# Reshaping a nanobody interface against a DUF4864 protein

The target, a DUF4864 domain-containing protein from Rhodobacterales: MTRFLSFLVVIFLLALPARADDAARQVISDQLDAFQQDDFDTAFTHASPMIQGIFGSSERFGQMVRNGYPMVWRPAEVEFLGERDEGDALMQDVLIRGADGVYHELEYEMIQGPGGWKINGVRVKRTGEGLA

The starting nanobody: QVQLQESGGGLVQAGGSLRLSCAASGRTSSIYYAGWFRQAPGKEREFVAAVDLSGDSTYYADSVKGRFTISRDNAKNTVFLQMNSLKPEDTAVYYCAGEEGPNWLFSPRGYDYWGKGTQVTVSS

This is the structural model for those sequences.
């Protein structure tokens, strides 16, 4: 008499070493989505305490983004590139095509605090940066 | 390339004022943001203030707002930090820094050029 035990195999998709990277990338994606909705309050919550202190309000932060970083305000395409663990920060490279069709390579400084990953700043990389 | 040189540091009593200057030489037209950082003994270098190329956009760390004023004279390639109502916790080495592109990365990683620093000591 043979009993068939049906084992339900639950496939867990585990993000091995990239698990911290996935969480940081999600924070970047969430902020970009908030900018697309002009939800600067939500976008500002993803900024680090230092950035929040510098700008003082989501309104001032949103004005800086709209005026200086239109590719972050209205991204048409977003592609995550490589990342570097710098110890006190995770540096995430992101390729963004702006609404005008121009490609920009950005470098996000990500820090981890009690509330999770936060964006501590963004730099637009210039042509020839990263070439030796 | 670009050389930055701070001046104006020194010893001052609490409640006093100092004015720091940062003279830039070399390819100074490449500097978009100019700023000040400070480092107290045993602490990490921290952002103090920044100003964009036009002089119109200024940014301050929360701890110095209302007391410090950054300004820029592009004709003289000089950046100033007026520090008023100084407190003992403002004691640090102050560094001038320059960044070539627009960014909102106010950590040291966002800046390409650095001065050697000038000591500011605020006694109680």
């Amino acid at each position: 008499m043979t009993r068939f035990l049906s084992f339900l195999v639950v496939i867990f998709l585990l993000a091995l070493p990239a698990r911290a990277d996935d969480a940081a990338r999600q924070v970047i994606s969430d902020q970009l989505d908030a900018f697309q909705q002009d939800d600067f309050d939500t976008a500002f919550t993803h900024a680090s305490p230092m950035i929040q202190g510098i700008f003082g309000s989501s309104e001032r932060f949103g004005q800086m983004v709209r005026n200086g970083y239109p590719m972050v305000w209205r991204p048409a395409e977003v592609e995550f590139l490589g990342e570097r663990d710098e110890g006190d920060a995770l540096m995430q490279d992101v390729l963004i095509r702006g609404a005008d069709g121009v490609y920009h390579e950005l470098e996000y400084e990500m820090i981890q605090g009690p509330g999770g990953w936060k964006i501590n700043g963004v730099r637009v990389k210039r042509t020839g940066e990263g070439l030796a | 390339q670009v050389q930055l040189q701070e001046s104006g540091g020194g010893l001052v009593q609490a409640g006093g004022s100092l004015r720091l200057s940062c003279a830039a030489s070399g390819r100074t037209s490449s500097i978009y943001y100019a700023g000040w950082f400070r480092q107290a003994p045993g602490k990490e270098r921290e952002f103090v203030a920044a100003v964009d190329l036009s002089g119109d956009s200024t940014y301050y760390a929360d701890s110095v707002k209302g007391r410090f004023t950054i300004s820029r004279d592009n004709a003289k390639n000089t950046v100033f930090l007026q520090m008023n109502s100084l407190k003992p916790e403002d004691t640090a080495v102050y560094y001038c820094a320059g960044e070539e592109g627009p960014n909102w990365l106010f950590s040291p990683r966002g800046y390409d050029y650095w001065g050697k620093g000038t000591q500011v000591t605020v006694s109680s």

Numbering is sequential along each chain, with no antibody scheme applied. All structures and binding outcomes here were computed rather than measured.

The site combined a hydrophobic, helical patch (target I51, I54, F55, F61 and M64) with the Y69 loop and a strand running from I119 to K125. Nearby lay the target's acidic D88 and E109 and basic R123 and R126. The nanobody engaged mainly through CDR3, with W104 and F106 on the hydrophobic patch, while its F47 and Y59 also lay against target I54. Each mutant was built on the baseline, the best design up to that point.

## 1. G101Y and R109H

The G101Y and R109H changes were predicted to hurt binding badly. In CDR3, Y101 packed against target R126, which the glycine had only grazed. Binder R109 had formed salt bridges to target D88 and E109 and rested on M91; histidine hydrogen-bonded to D88 and lay against E109. Losing the charge pairing may have mattered, but the pair did not isolate it, and both substitutions were dropped.

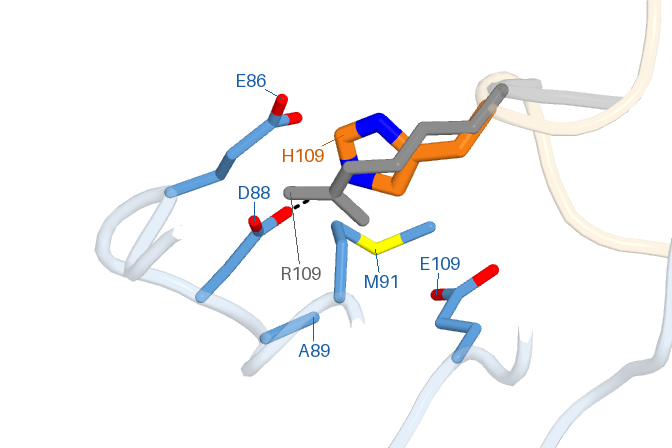
R109H near target D88, M91 and E109, with the old side chain gray, the new one orange and target residues blue. Each close-up shows one of several predicted models, with close polar atoms joined by dashes; some don't hold up in repeat predictions, and the text doesn't count them.

## 2. G101Y and N103S

After G101Y and N103S, modelled binding improved. This time Y101 lay along target R123, V124 and K125, plausibly supplying packing surface that glycine lacked. Serine preserved the asparagine's backbone hydrogen bond to target Y69 and its contact with R123, although binder P102 and W104 lost their hydrogen bonds to Y69. Both substitutions entered the baseline.

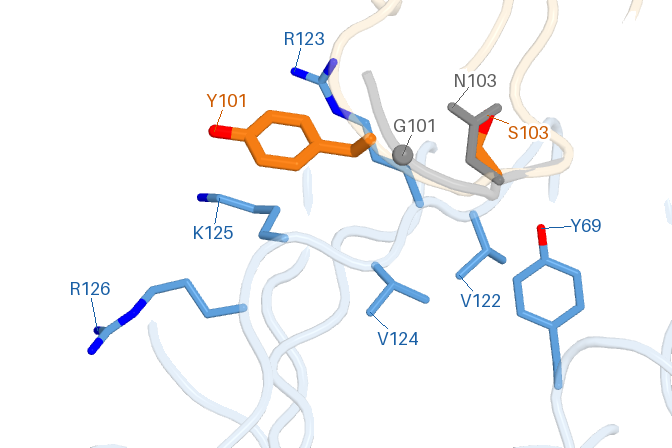
N103S and G101Y beside target Y69 and V122 to R126.

## 3. Y101D and W104M

Y101D with W104M was predicted to reduce affinity relative to the baseline. Aspartate made no lasting contact where tyrosine had covered the target strand. W104 had nestled among target I51, F55, F61, M64, Y69 and V72 and formed a main-chain hydrogen bond with V122, whereas methionine only brushed G121 and V122. Removing both aromatic surfaces probably explained the loss, and neither substitution was kept.

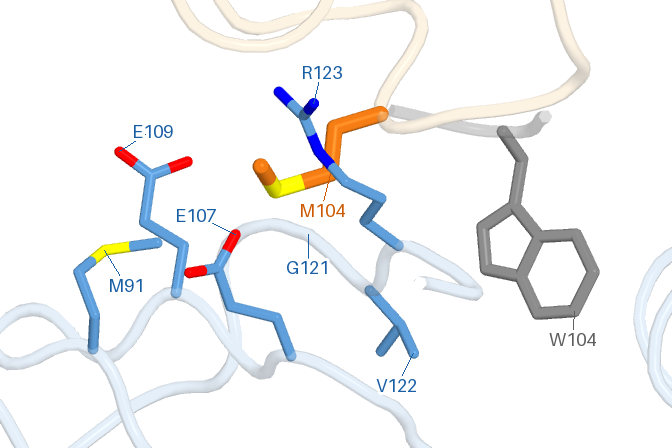
W104M near target E109, G121, V122 and R123, with the old binder laid onto the new pose.

## 4. P102Y and S103I

The model suggested that P102Y and S103I left affinity far lower than before. Binder P102 had packed on target Y69 and paired its backbone with V124, while S103 sat against Y69 and R123. The mutant could not be placed reliably, so its contacts offered no explanation. Added bulk may have crowded this stretch of CDR3, and the baseline stood.

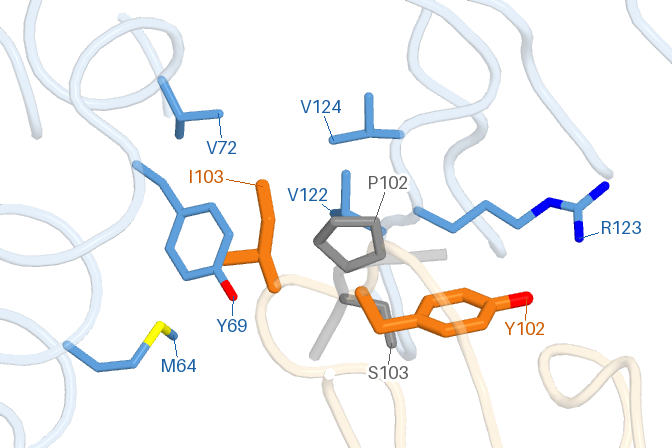
S103I and P102Y near target Y69, V122, R123 and V124.

## 5. S103I and D112N

With S103I and D112N in place, predicted binding fell steeply. Again no dependable pose emerged. Asparagine removed the charge behind binder D112's salt bridge to target R123, but a second large loss involving isoleucine also cast suspicion on a branched, hydrophobic side chain at 103. Both were discarded.

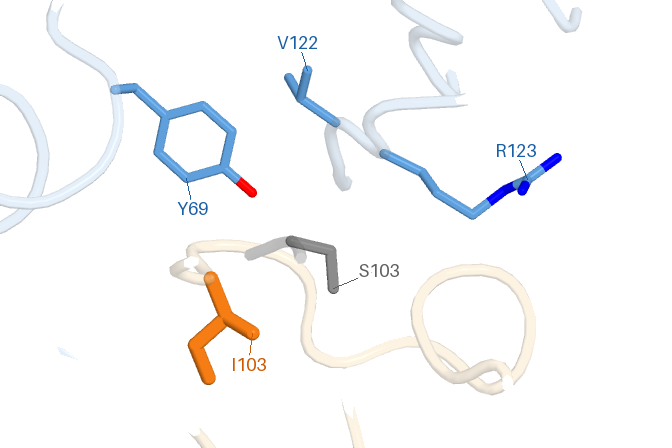
S103I beside target Y69, V122 and R123.

## 6. W104Y and S107Y

When it came to W104Y and S107Y, computed binding got much worse. The binding mode was too uncertain to interpret. Tyrosine at 104 put a smaller ring and a polar hydroxyl in place of the indole on the hydrophobic patch, and at 107 it replaced a compact hydrogen-bonding partner of target E109. Either could have been costly, and neither was retained.

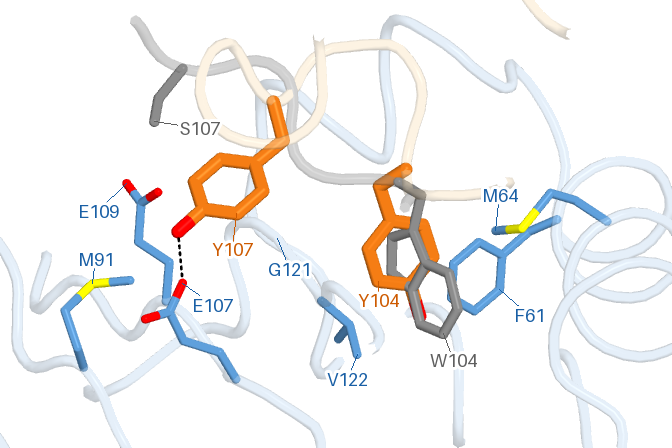
W104Y and S107Y near target F61, M64, M91, E109 and V122.

## 7. A34V and P102K

The A34V and P102K changes helped binding in the model. K102 kept the proline's packing on target Y69 and its main-chain bond to V124, and also reached G68, lying against it and hydrogen-bonding to its backbone. A long side chain with a donor at its tip seemed well suited to that loop. Position 34, in CDR1, had no persistent target contact before or after, though an indirect contribution remained possible. Both were carried forward.

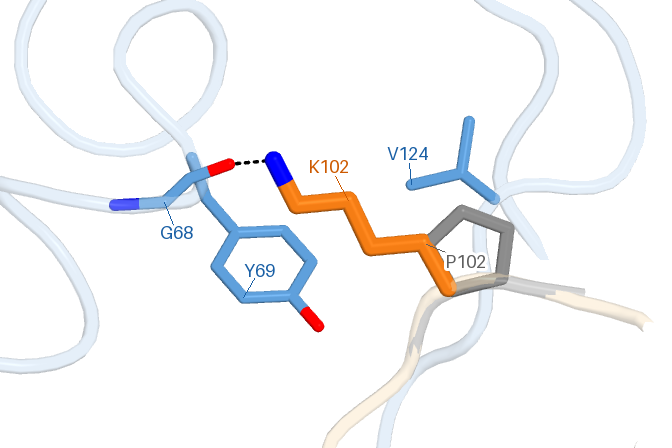
P102K beside target G68, Y69 and V124.

## 8. Y101W and W104M

Following Y101W and W104M, predicted binding deteriorated. W101 touched target R123 and K125 but gave up V124. M104 stayed in the pocket this time, against target F55, M64 and Y69, yet lost others including I51, F61 and V72. Binder D112 also lost its salt bridge to R123. The slimmer methionine apparently filled the pocket less completely, and the pair was set aside.

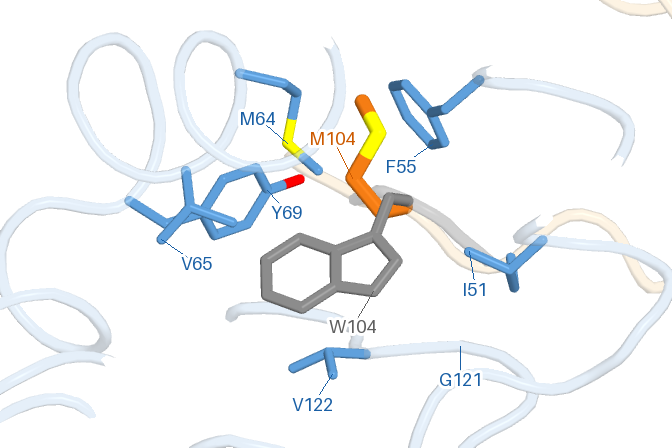
W104M among target I51, F55, M64, Y69 and V122.

## 9. F106W and G110L

F106W with G110L was expected to reduce affinity sharply. W106 kept the phenylalanine's contacts with target I51, I54 and F55 and added M50. L110 packed on target G121 and R123, but the backbone hydrogen bond from glycine to R123 disappeared. Binder W104 also shifted off F55 and V72 toward I119. The extra bulk may have disturbed the seating of CDR3 despite the new contacts, so the baseline was unchanged.

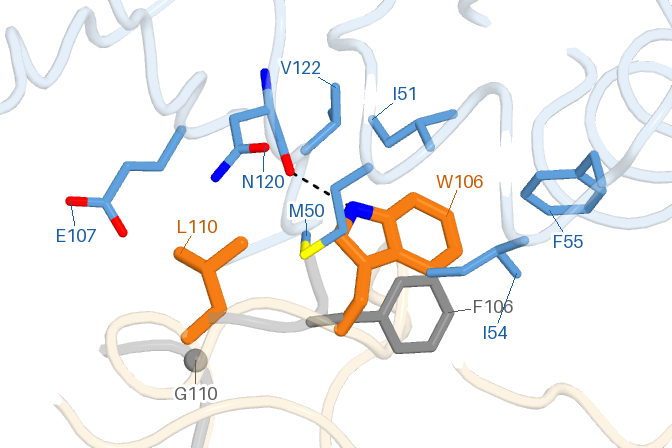
F106W and G110L near target M50, I51, I54, F55 and N120.

## 10. Y101H and S103D

Y101H and S103D left modelled affinity far below the baseline. Both new side chains hydrogen-bonded to the backbone of target V124, but binder K102 lost its own main-chain bond there. H101 also packed only on R123, giving up the tyrosine's reach to K125. D103 retained the serine's contacts, though holding a carboxylate against the target backbone may have carried a desolvation cost. Neither substitution went forward.

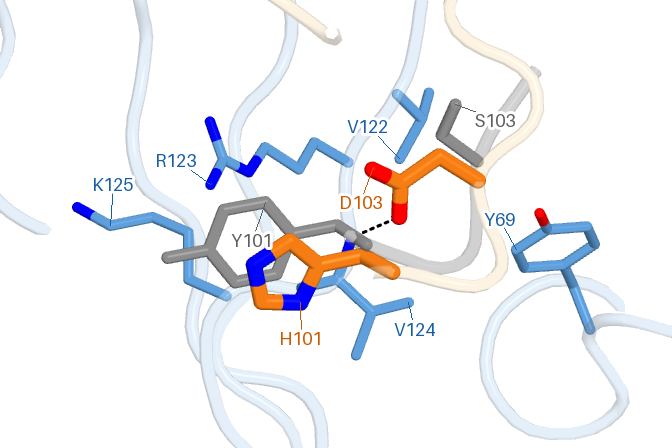
S103D and Y101H beside target Y69, R123, V124 and K125.

## 11. R109W and D112I

With R109W and D112I, predicted binding fell a long way. W109 packed on target M91 and E107 in place of the arginine's salt bridges to D88 and E109. I112 made no stable contact where aspartate had paired with target R123. Hydrophobic side chains were probably a poor match for this charged edge of the site, and both were rejected.

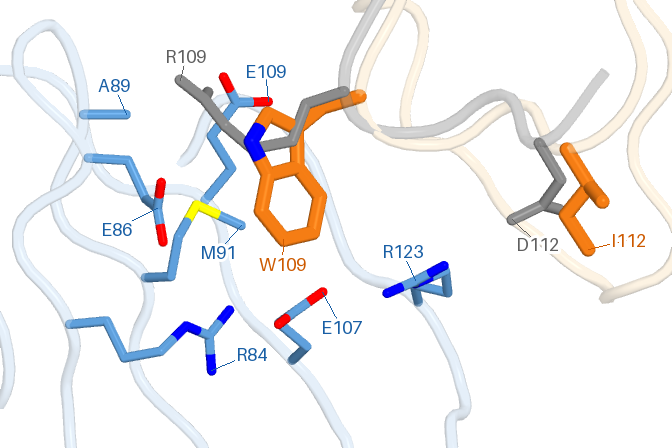
R109W and D112I near target M91, E107, E109 and R123.

## 12. Y33K and R109H

As for Y33K and R109H, computed binding got better. In CDR1, Y33 had only skimmed target Y69, and lysine had no steady partner. H109 again gave up the salt bridges and hydrogen-bonded to target D88, now also packing on E86. The contacts did not readily explain the gain. Given mutant 1, the effect of histidine seemed to depend on the surrounding sequence, or Y33K outweighed it. Both joined the baseline.

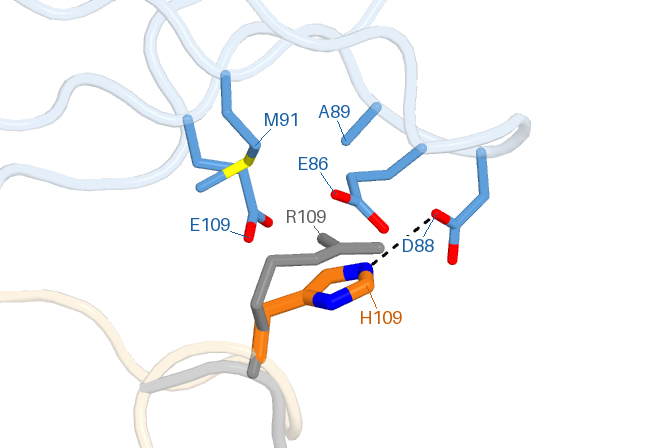
R109H near target E86, D88, M91 and E109.

## 13. T58F and K102F

The T58F and K102F changes were predicted to hurt binding. In CDR2, F58 simply kept the threonine's backbone hydrogen bond to target R60. F102 retained the main-chain bond to V124 but lost the lysine's hold on target G68 and Y69, which made it the likelier cause. The pair was dropped.

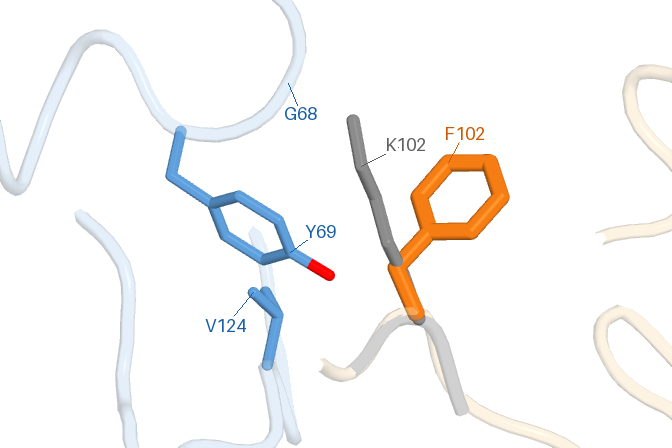
K102F beside target G68, Y69 and V124.

## 14. Y59E and S103D

After Y59E and S103D, predicted binding deteriorated severely. No trustworthy pose was found. Glutamate put a charge where CDR2's Y59 had covered hydrophobic target I54 and F55, and aspartate at 103 had already accompanied a large loss. Either might have been responsible, and neither was kept.

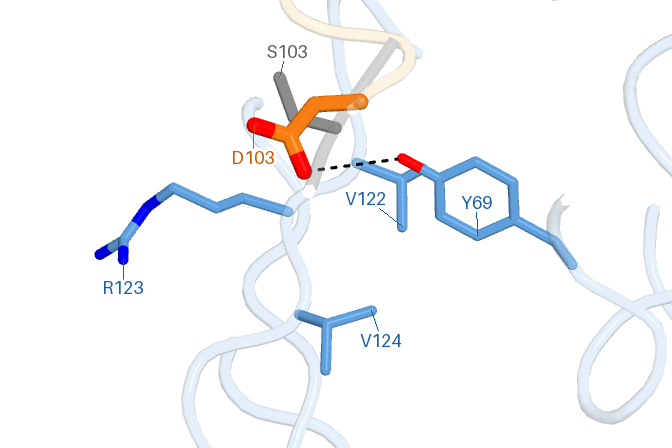
S103D near target Y69, V122, R123 and V124.

## 15. E99D and L105F

E99D with L105F was predicted to roughly preserve the baseline's affinity. D99 formed a salt bridge to target R123, which the glutamate had hardly reached. F105 extended the leucine's packing on target E109 and G121 to M91, V122 and R123. Binder W104 meanwhile traded I119 and G121 for V65 and V72. The added contacts brought no clear net benefit, and the baseline was retained.

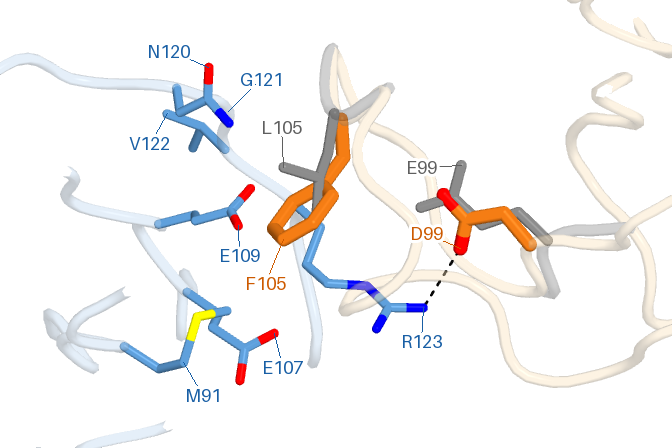
L105F and E99D near target M91, E109, G121, V122 and R123.

## The resulting design and the target's preferences

The best design was mutant 12, carrying Y33K, A34V, G101Y, P102K, N103S and R109H. Its interface was confidently modelled, and it was predicted to bind far better than the starting nanobody.

Its sequence: QVQLQESGGGLVQAGGSLRLSCAASGRTSSIYKVGWFRQAPGKEREFVAAVDLSGDSTYYADSVKGRFTISRDNAKNTVFLQMNSLKPEDTAVYYCAGEEYKSWLFSPHGYDYWGKGTQVTVSS

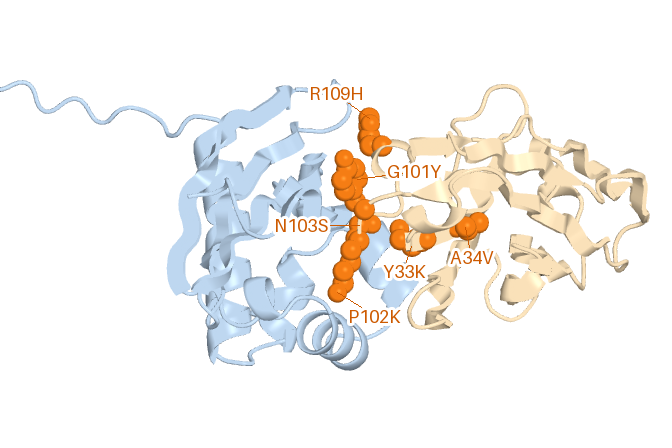
The whole final complex, with the target pale blue, the binder pale orange and side chains that differ from the start as orange spheres.

Because substitutions came in pairs, preferences at single positions remained inferences. The predictions favored an aromatic core on the binder, with W104 filling the pocket around target F61, M64 and Y69, and F106 and Y59 covering I54 and F55. They also favored tyrosine at 101 along the target strand, lysine at 102 reaching G68, and a small neutral serine at 103, with the CDR3 backbone bonded to target V122 and V124.

Around that core, the better designs kept binder S107 against target E109, glycine at 110, and an acidic D112 opposite R123. Binder position 109 appeared to need a polar partner for target D88, with histidine serving in the final context. The predictions argued against replacing W104, putting isoleucine or aspartate at 103, placing aromatics at 102, enlarging 106 and 110 together, or making the charged edge hydrophobic.